Minibinder variants against a death-on-curing family protein

The target was a bacterial protein of the death-on-curing family. Its binding site was mostly helical, with a broad hydrophobic surface bordered by loops and charged side chains.

Target sequence: MSEPFWLTRPIIVAIHDEQLAIHGGAGGLRDEGMLESALDRPRNKWSYEGAELAELAAAYAYGIARNHPFIDGNKRTSLLALYTFLGVNGVDFNVPEAEAAAIILSLAAGEVSEQSLTRWIKDNWPA

Starting binder, 89 residues: MNRKEFRERINEDHVDDLLKILLRVLKEEGAKVIASGEVKSRGGTDDEMTLEDYEAFVRPFKKALDRIYPEMIERVEEIEREKNGEGSQ

Folding the sequences together gives this model.
Amino acid sequence: MSEPFWLTRPIIVAIHDEQLAIHGGAGGLRDEGMLESALDRPRNKWSYEGAELAELAAAYAYGIARNHPFIDGNKRTSLLALYTFLGVNGVDFNVPEAEAAAIILSLAAGEVSEQSLTRWIKDNWPA
Amino acid sequence: MNRKEFRERINEDHVDDLLKILLRVLKEEGAKVIASGEVKSRGGTDDEMTLEDYEAFVRPFKKALDRIYPEMIERVEEIEREKNGEGSQ
């Protein structure tokens, strides 16, 4: 697989800040190191494990949701990172909104593993 | 150009343009959603949002992504035409 288009720190912070500006919530980073760790995860999976787009998208979402780098909006940003990564890499990931909402809430609650999230993405892969 | 072809053709030369399109479209679509009244500002935290709130949150964002992809395709095709058709030296 050719190298994907990566979501960098400026992109993720911009997505986070824009969503809080639109929908509300307390802004700011809680832990910059936790954000960097979350963003390194997909790059490392690609480089060392040969992970493909579904695994990489799941790594972004899982890392942000579990590392809690932001004061608020970690769940929102996690879901948006998943969608944005797939979209900018040419994957029209289109699932019912209620299903996407449910999965991110379950992920944040620790009820969905990264592997289960990857499976969910693959099960909903566009034709 | 289909989505598979687009993914295979994007490269380092496209990165800055694609990033600009992403950020601009997200901001523009967010502004339209606020103006339309489809999604109300809540001022609430993640913990205060219900499942229905998250569902409503996803809808306008997905709409923004639907616009981003075609704009990225057009930009990549434009860059490639400039390299191959107009700028061949």
């Amino acid at each position: 697989m050719s190298e994907p288009f990566w979501l960098t720190r400026p992109i993720i912070v911009a997505i986070h800040d824009e969503q809080l500006a639109i929908h509300g919530g307390a802004g700011g980073l809680r832990d910059e190191g936790m954000l960097e760790s979350a963003l390194d995860r997909p790059r490392n999976k690609w480089s060392y494990e040969g992970a493909e787009l579904a695994e990489l998208a799941a790594a972004y979402a899982y890392g942000i949701a579990r590392n809690h780098p932001f004061i608020d909006g970690n769940k929102r940003t996690s879901l948006l990172a998943l969608y944005t990564f797939l979209g900018v890499n040419g994957v029209d990931f289109n699932v019912p909104e209620a299903e996407a909402a449910a999965i991110i809430l379950s992920l944040a609650a620790g009820e969905v593993s990264e592997q289960s999230l990857t499976r969910w993405i693959k099960d909903n892969w566009p034709a | 150009m289909n989505r598979k072809e687009f993914r295979e053709r994007i490269n380092e030369d496209h990165v800055d343009d694609l990033l600009k399109i992403l950020l601009r479209v997200l901001k523009e679509e967010g502004a339209k959603v606020i103006a339309s009244g489809e999604v109300k500002s809540r001022g609430g935290t993640d913990d205060e949002m219900t499942l229905e709130d998250y569902e409503a949150f996803v809808r306008p964002f997905k709409k923004a992504l639907d616009r981003i992809y075609p704009e990225m395709i057009e930009r990549v095709e434009e860059i490639e035409r400039e390299k191959n058709g107009e700028g061949s030296q």

All structures and binding changes described here were computed, and none was measured in the lab.

Binder helix 1 sat by target N89, G90 and D92, and helix 2 ran past target F5, I11, A14 and I22. The binder's long loop reached target D72 through R76, and helix 3 crossed target L80, Y83 and A101. Each round made one binder mutation in the running best, initially the starting design.

Round 1 tried I34M in helix 2, and predicted binding was about the same. The isoleucine lay against target I22, while the longer methionine reached target A21 as well. Elsewhere, binder Y69 lost touch with target G90. Either hydrophobic side chain seemed adequate here, and I34 was kept.

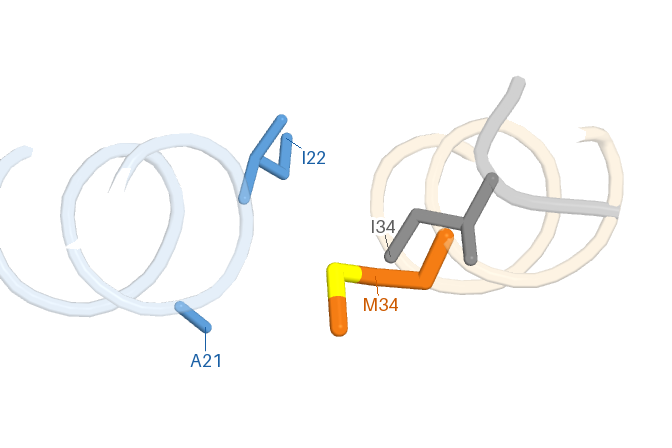
I34M beside target A21 and I22, with the old side chain in gray, the new one in orange and target residues in blue. In every panel, a dashed line is a polar contact in that particular model; a bond that most other predictions lack is treated as absent in the text.

In round 2, L65F in helix 3 was predicted to be tolerated, without a gain. Leucine rested on target Y83 and T84, whereas phenylalanine met target G87 instead. The ring apparently traded one patch of surface for another of similar value, and L65 stayed.

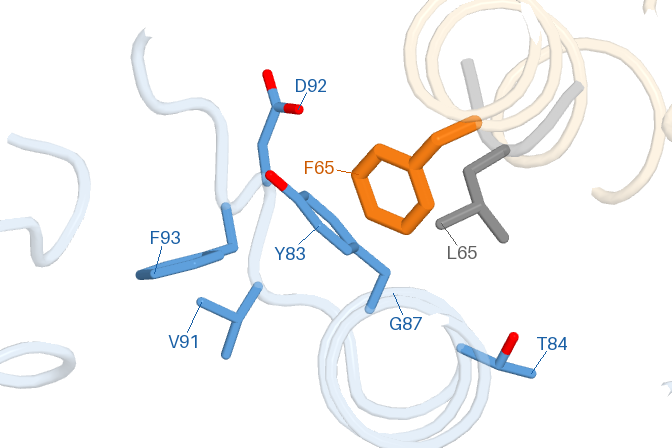
L65F with target Y83, T84, G87, V91, D92 and F93.

Round 3 made D47A in the long loop, with little change in predicted binding. The aspartate had formed a salt bridge with target K75, which alanine only grazed. Surface salt bridges often add little because water competes for both charges, and that may have applied here. The mutation was not carried forward.

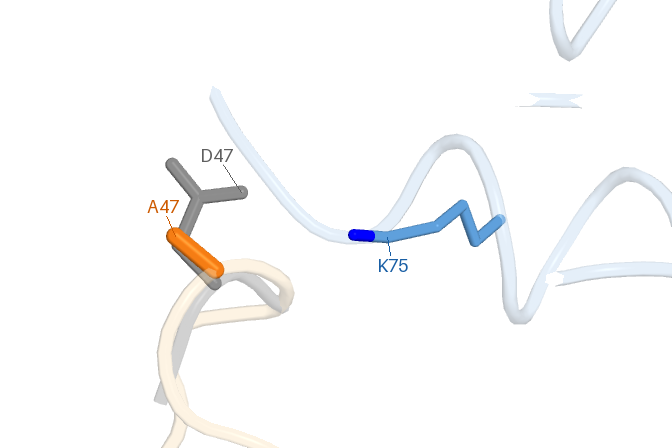
D47A next to target K75.

The neighboring D46E, in round 4, was predicted to bind about as well as the start. The aspartate hydrogen-bonded to the backbone of target G73, N74 and K75 and paired with target R76. Glutamate shifted those hydrogen bonds to target N74, K75 and R76 and added a salt bridge to target K75. Backbone amides beside basic residues make a natural site for a carboxylate, and either length seemed to fit. D46 remained.

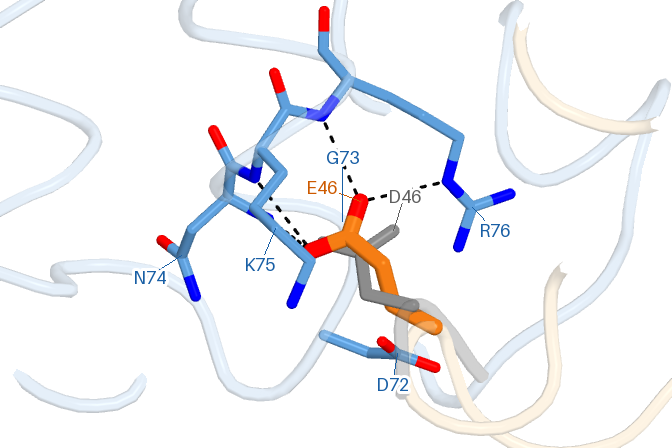
D46E against target D72, G73, N74, K75 and R76.

Round 5 introduced F61V in helix 3, which was predicted to be tolerated. Phenylalanine spanned target L80 and Y83, and the smaller valine reached only L80, suggesting that the ring's contact with the tyrosine contributed little. The starting design was still the running best.

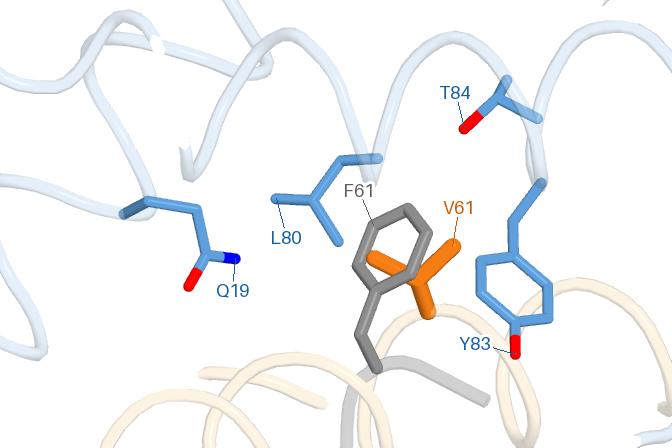
F61V among target Q19, L80, Y83 and T84.

With F57M in round 6, predicted binding was stronger. At this helix 3 position, both side chains touched target Q19, H23, R76 and L80, so their own contacts did not explain the gain. Nearby, binder V33 and V39 came against target I22 and binder I34 reached target A21, although binder F61 and K62 parted from target Y83 and N94. Flexible methionine may have let the surrounding surfaces settle more closely than a rigid ring did. This variant became the running best.

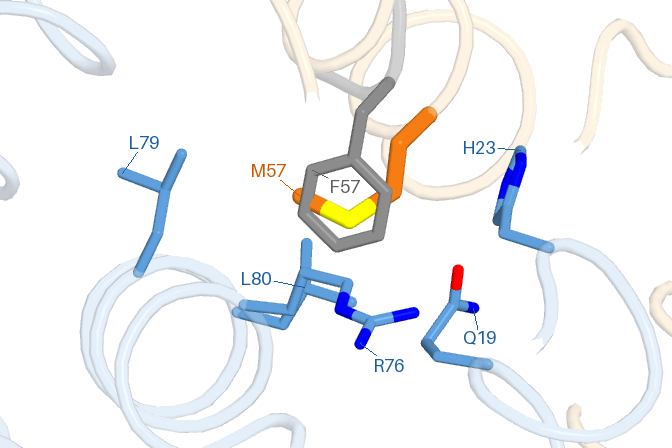
F57M among target Q19, H23, R76, L79 and L80.

Round 7 added R7Y in helix 1 and left predicted binding essentially unchanged. Arginine touched target N89. Tyrosine lay along target V88, N89 and G90 and hydrogen-bonded to the backbone of target G87 and V88. Losses elsewhere, including the hydrogen bond from binder S41 to target H23, may have offset these additions. R7 was retained.

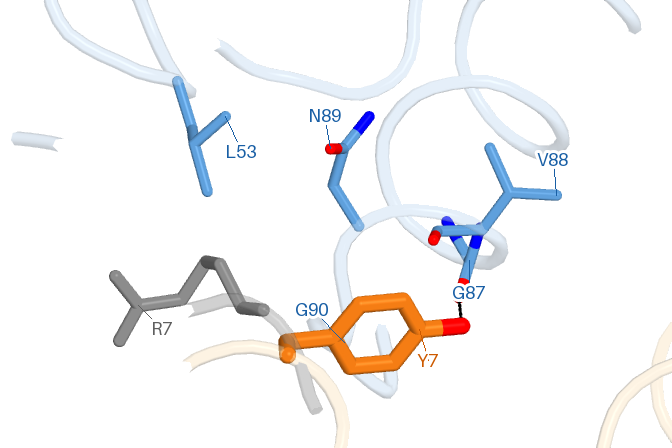
R7Y with target L53, G87, V88, N89 and G90.

Round 8 repeated D46E, now alongside M57, and it was again predicted to be neutral. The hydrogen bonds moved along the target backbone as before, and the salt bridge to target R76 persisted. The two acids looked interchangeable in both backgrounds, and the aspartate stayed.

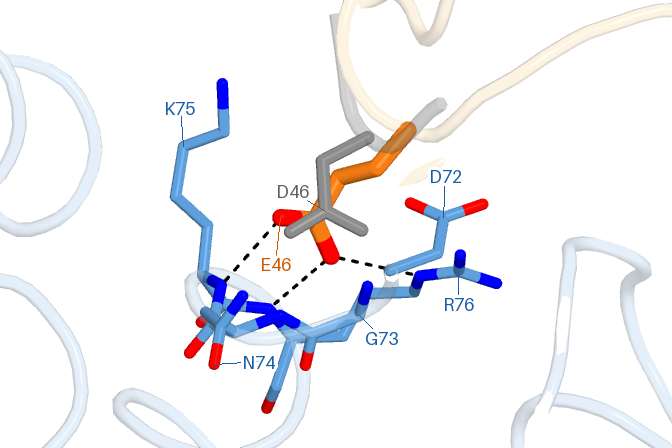
D46E in the F57M background, with target D72 through R76.

In round 9, L22A in helix 2 was predicted to be tolerated. Leucine contacted target I11, T84 and V88, while alanine scarcely reached I11. Removing so much hydrophobic contact would usually carry a cost, and the contacts did not show why it was absorbed here. The running best kept L22.

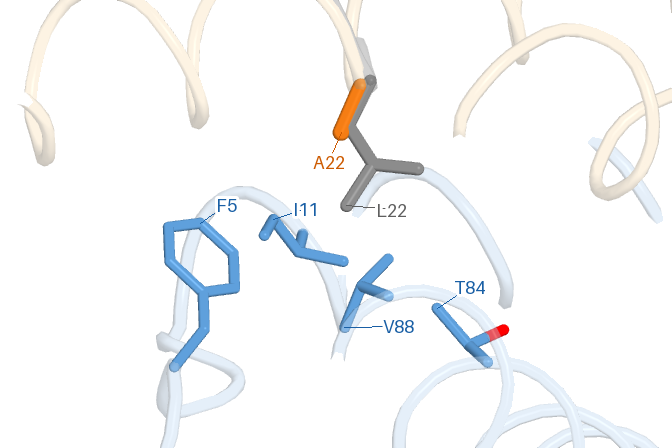
L22A facing target F5, I11, T84 and V88.

Round 10 placed R42W in the long loop, giving what was expected to be a comparable binder. Arginine had no consistent partner on the target. Tryptophan leaned on target H23, and their backbones formed a hydrogen bond, but binder S41 no longer nestled against that histidine. One contact may simply have replaced another, and the mutation was dropped.

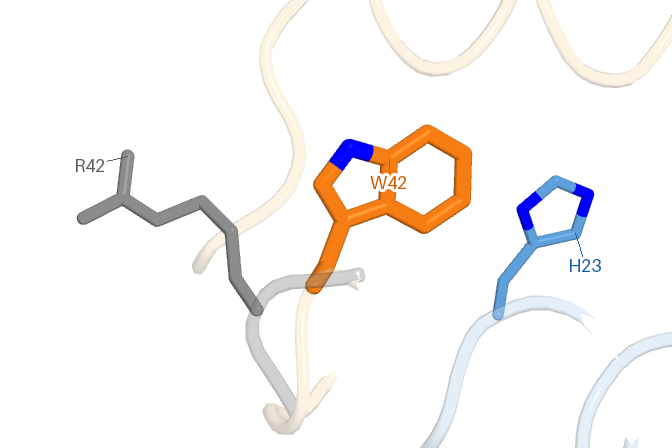
R42W beside target H23.

Round 11 tested Y54K in helix 3, and predicted binding was far weaker. Tyrosine lay between target K75, R76, A101 and L105, of which lysine kept only L105. Hydrogen bonds from binder S41 and K62 to the target backbone also disappeared. The ring probably filled a space lined by nonpolar residues and the aliphatic stems of the two basic ones. Lysine would fill it poorly while bringing a positive charge toward target K75 and R76. Y54 was kept.

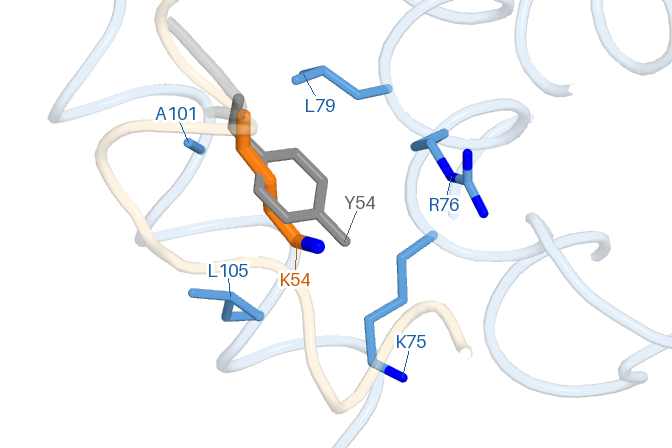
Y54K among target K75, R76, L79, A101 and L105.

R3K in helix 1, tried in round 12, made no appreciable difference to predicted binding. Arginine touched target G90 and D92, and lysine stayed on G90 while forming a salt bridge with D92. The swap preserved a positive charge near an acidic residue, which may be why it mattered so little. R3 remained.

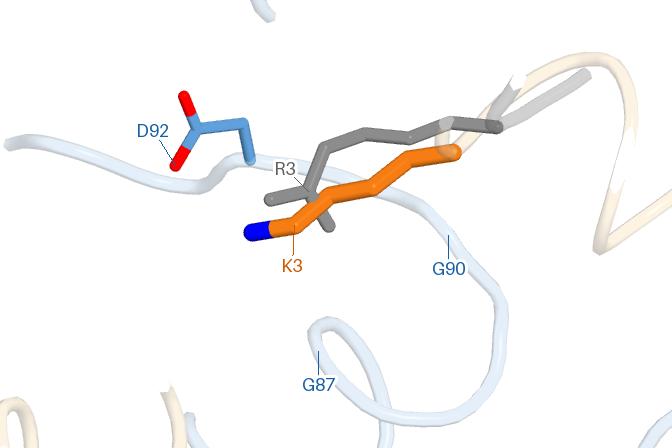
R3K near target G87, G90 and D92.

Round 13 made L18F in helix 2, and the variant was predicted to bind far better. Leucine had reached only target F5, whereas phenylalanine bridged target F5, I11 and V88. Around it, binder F6 met target V88, binder L19 moved from target F5 to P10, and binder L23 met target A14. The larger ring probably filled a hydrophobic hollow that leucine left partly empty, helping to seat the helix. L18F joined F57M in the running best.

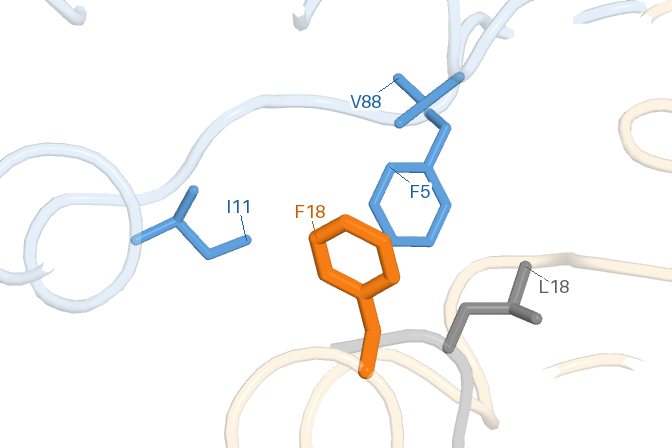
L18F with target F5, I11 and V88.

In round 14, V58M in helix 3 was predicted to bind neither better nor worse. Valine contacted target L79, Y83 and E97, and methionine kept L79 and E97 but left Y83. The extra length found no new partner, and V58 stayed.

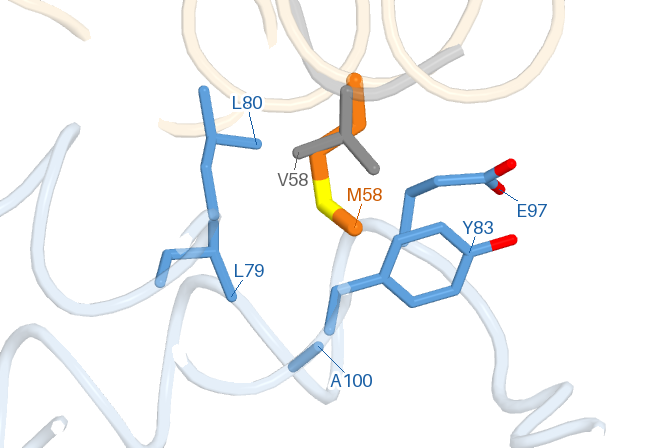
V58M among target L79, L80, Y83, E97 and A100.

Y69L, further along helix 3, was predicted to stabilize the complex in round 15. Both residues sat against target G87 and V88, and binder K62 lost a salt bridge to target E97, so the contacts offered no clear explanation. Possibly the compact leucine suited this small nonpolar patch better than a long ring with a hydroxyl. The mutation was carried forward.

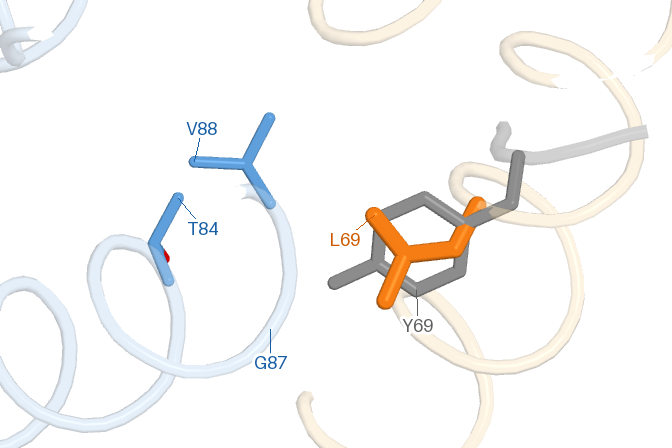
Y69L next to target T84, G87 and V88.

Round 16 tried K27R in helix 2, with predicted binding about level with the running best. Lysine only brushed target E18, while arginine lay against it and formed a salt bridge. As in round 3, a charge pair seemed to count for little, and K27 was kept.

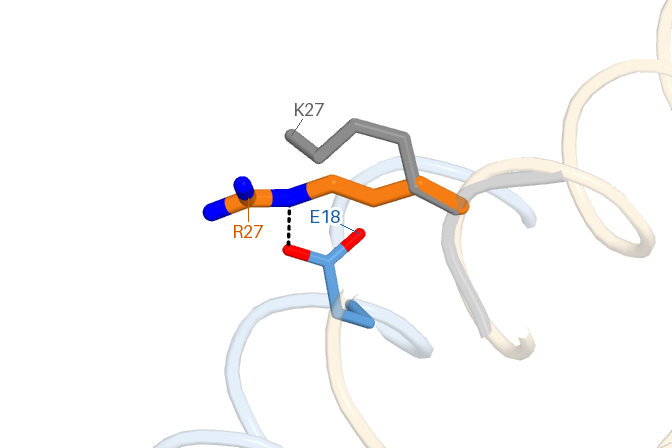
K27R beside target E18.

The best design overall was L18F/F57M/Y69L. Its interface was modelled with confidence, and it was expected to be a far stronger binder than the start.

Final sequence: MNRKEFRERINEDHVDDFLKILLRVLKEEGAKVIASGEVKSRGGTDDEMTLEDYEAMVRPFKKALDRILPEMIERVEEIEREKNGEGSQ

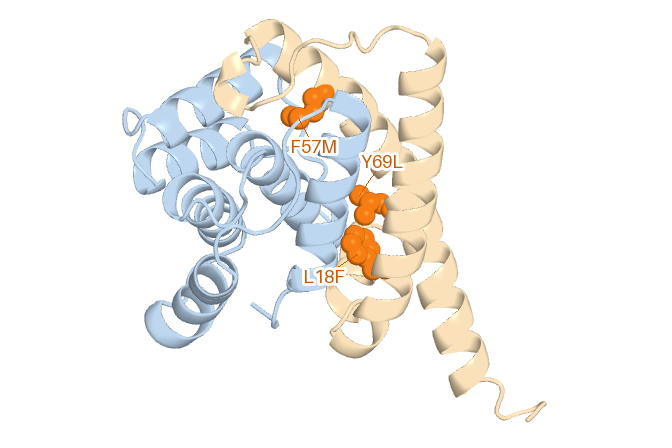
The final complex, with the target in pale blue, the binder in pale orange and binder F18, M57 and L69 as orange spheres.

For this target, the predictions favored well-fitted hydrophobic side chains over extra polar contacts. The largest effects favored aromatic rings at two binder positions: phenylalanine at 18, against target F5, I11 and V88, and tyrosine at 54, between target K75, R76, A101 and L105. Rings were not preferred everywhere, since methionine did better at binder 57, by target H23, R76 and L80, and leucine did better at binder 69, by target G87 and V88. Either acid suited binder 46 at the target backbone around K75, although no other kind of residue was tried there.

The change the predictions clearly disfavored was lysine in place of the ring at binder 54, beside the target's basic patch. Adding or removing salt bridges at binder 3, 27 and 47 made little predicted difference, as did the aromatics tried at binder 7 and 42 and the size changes at binder 22, 34, 58, 61 and 65.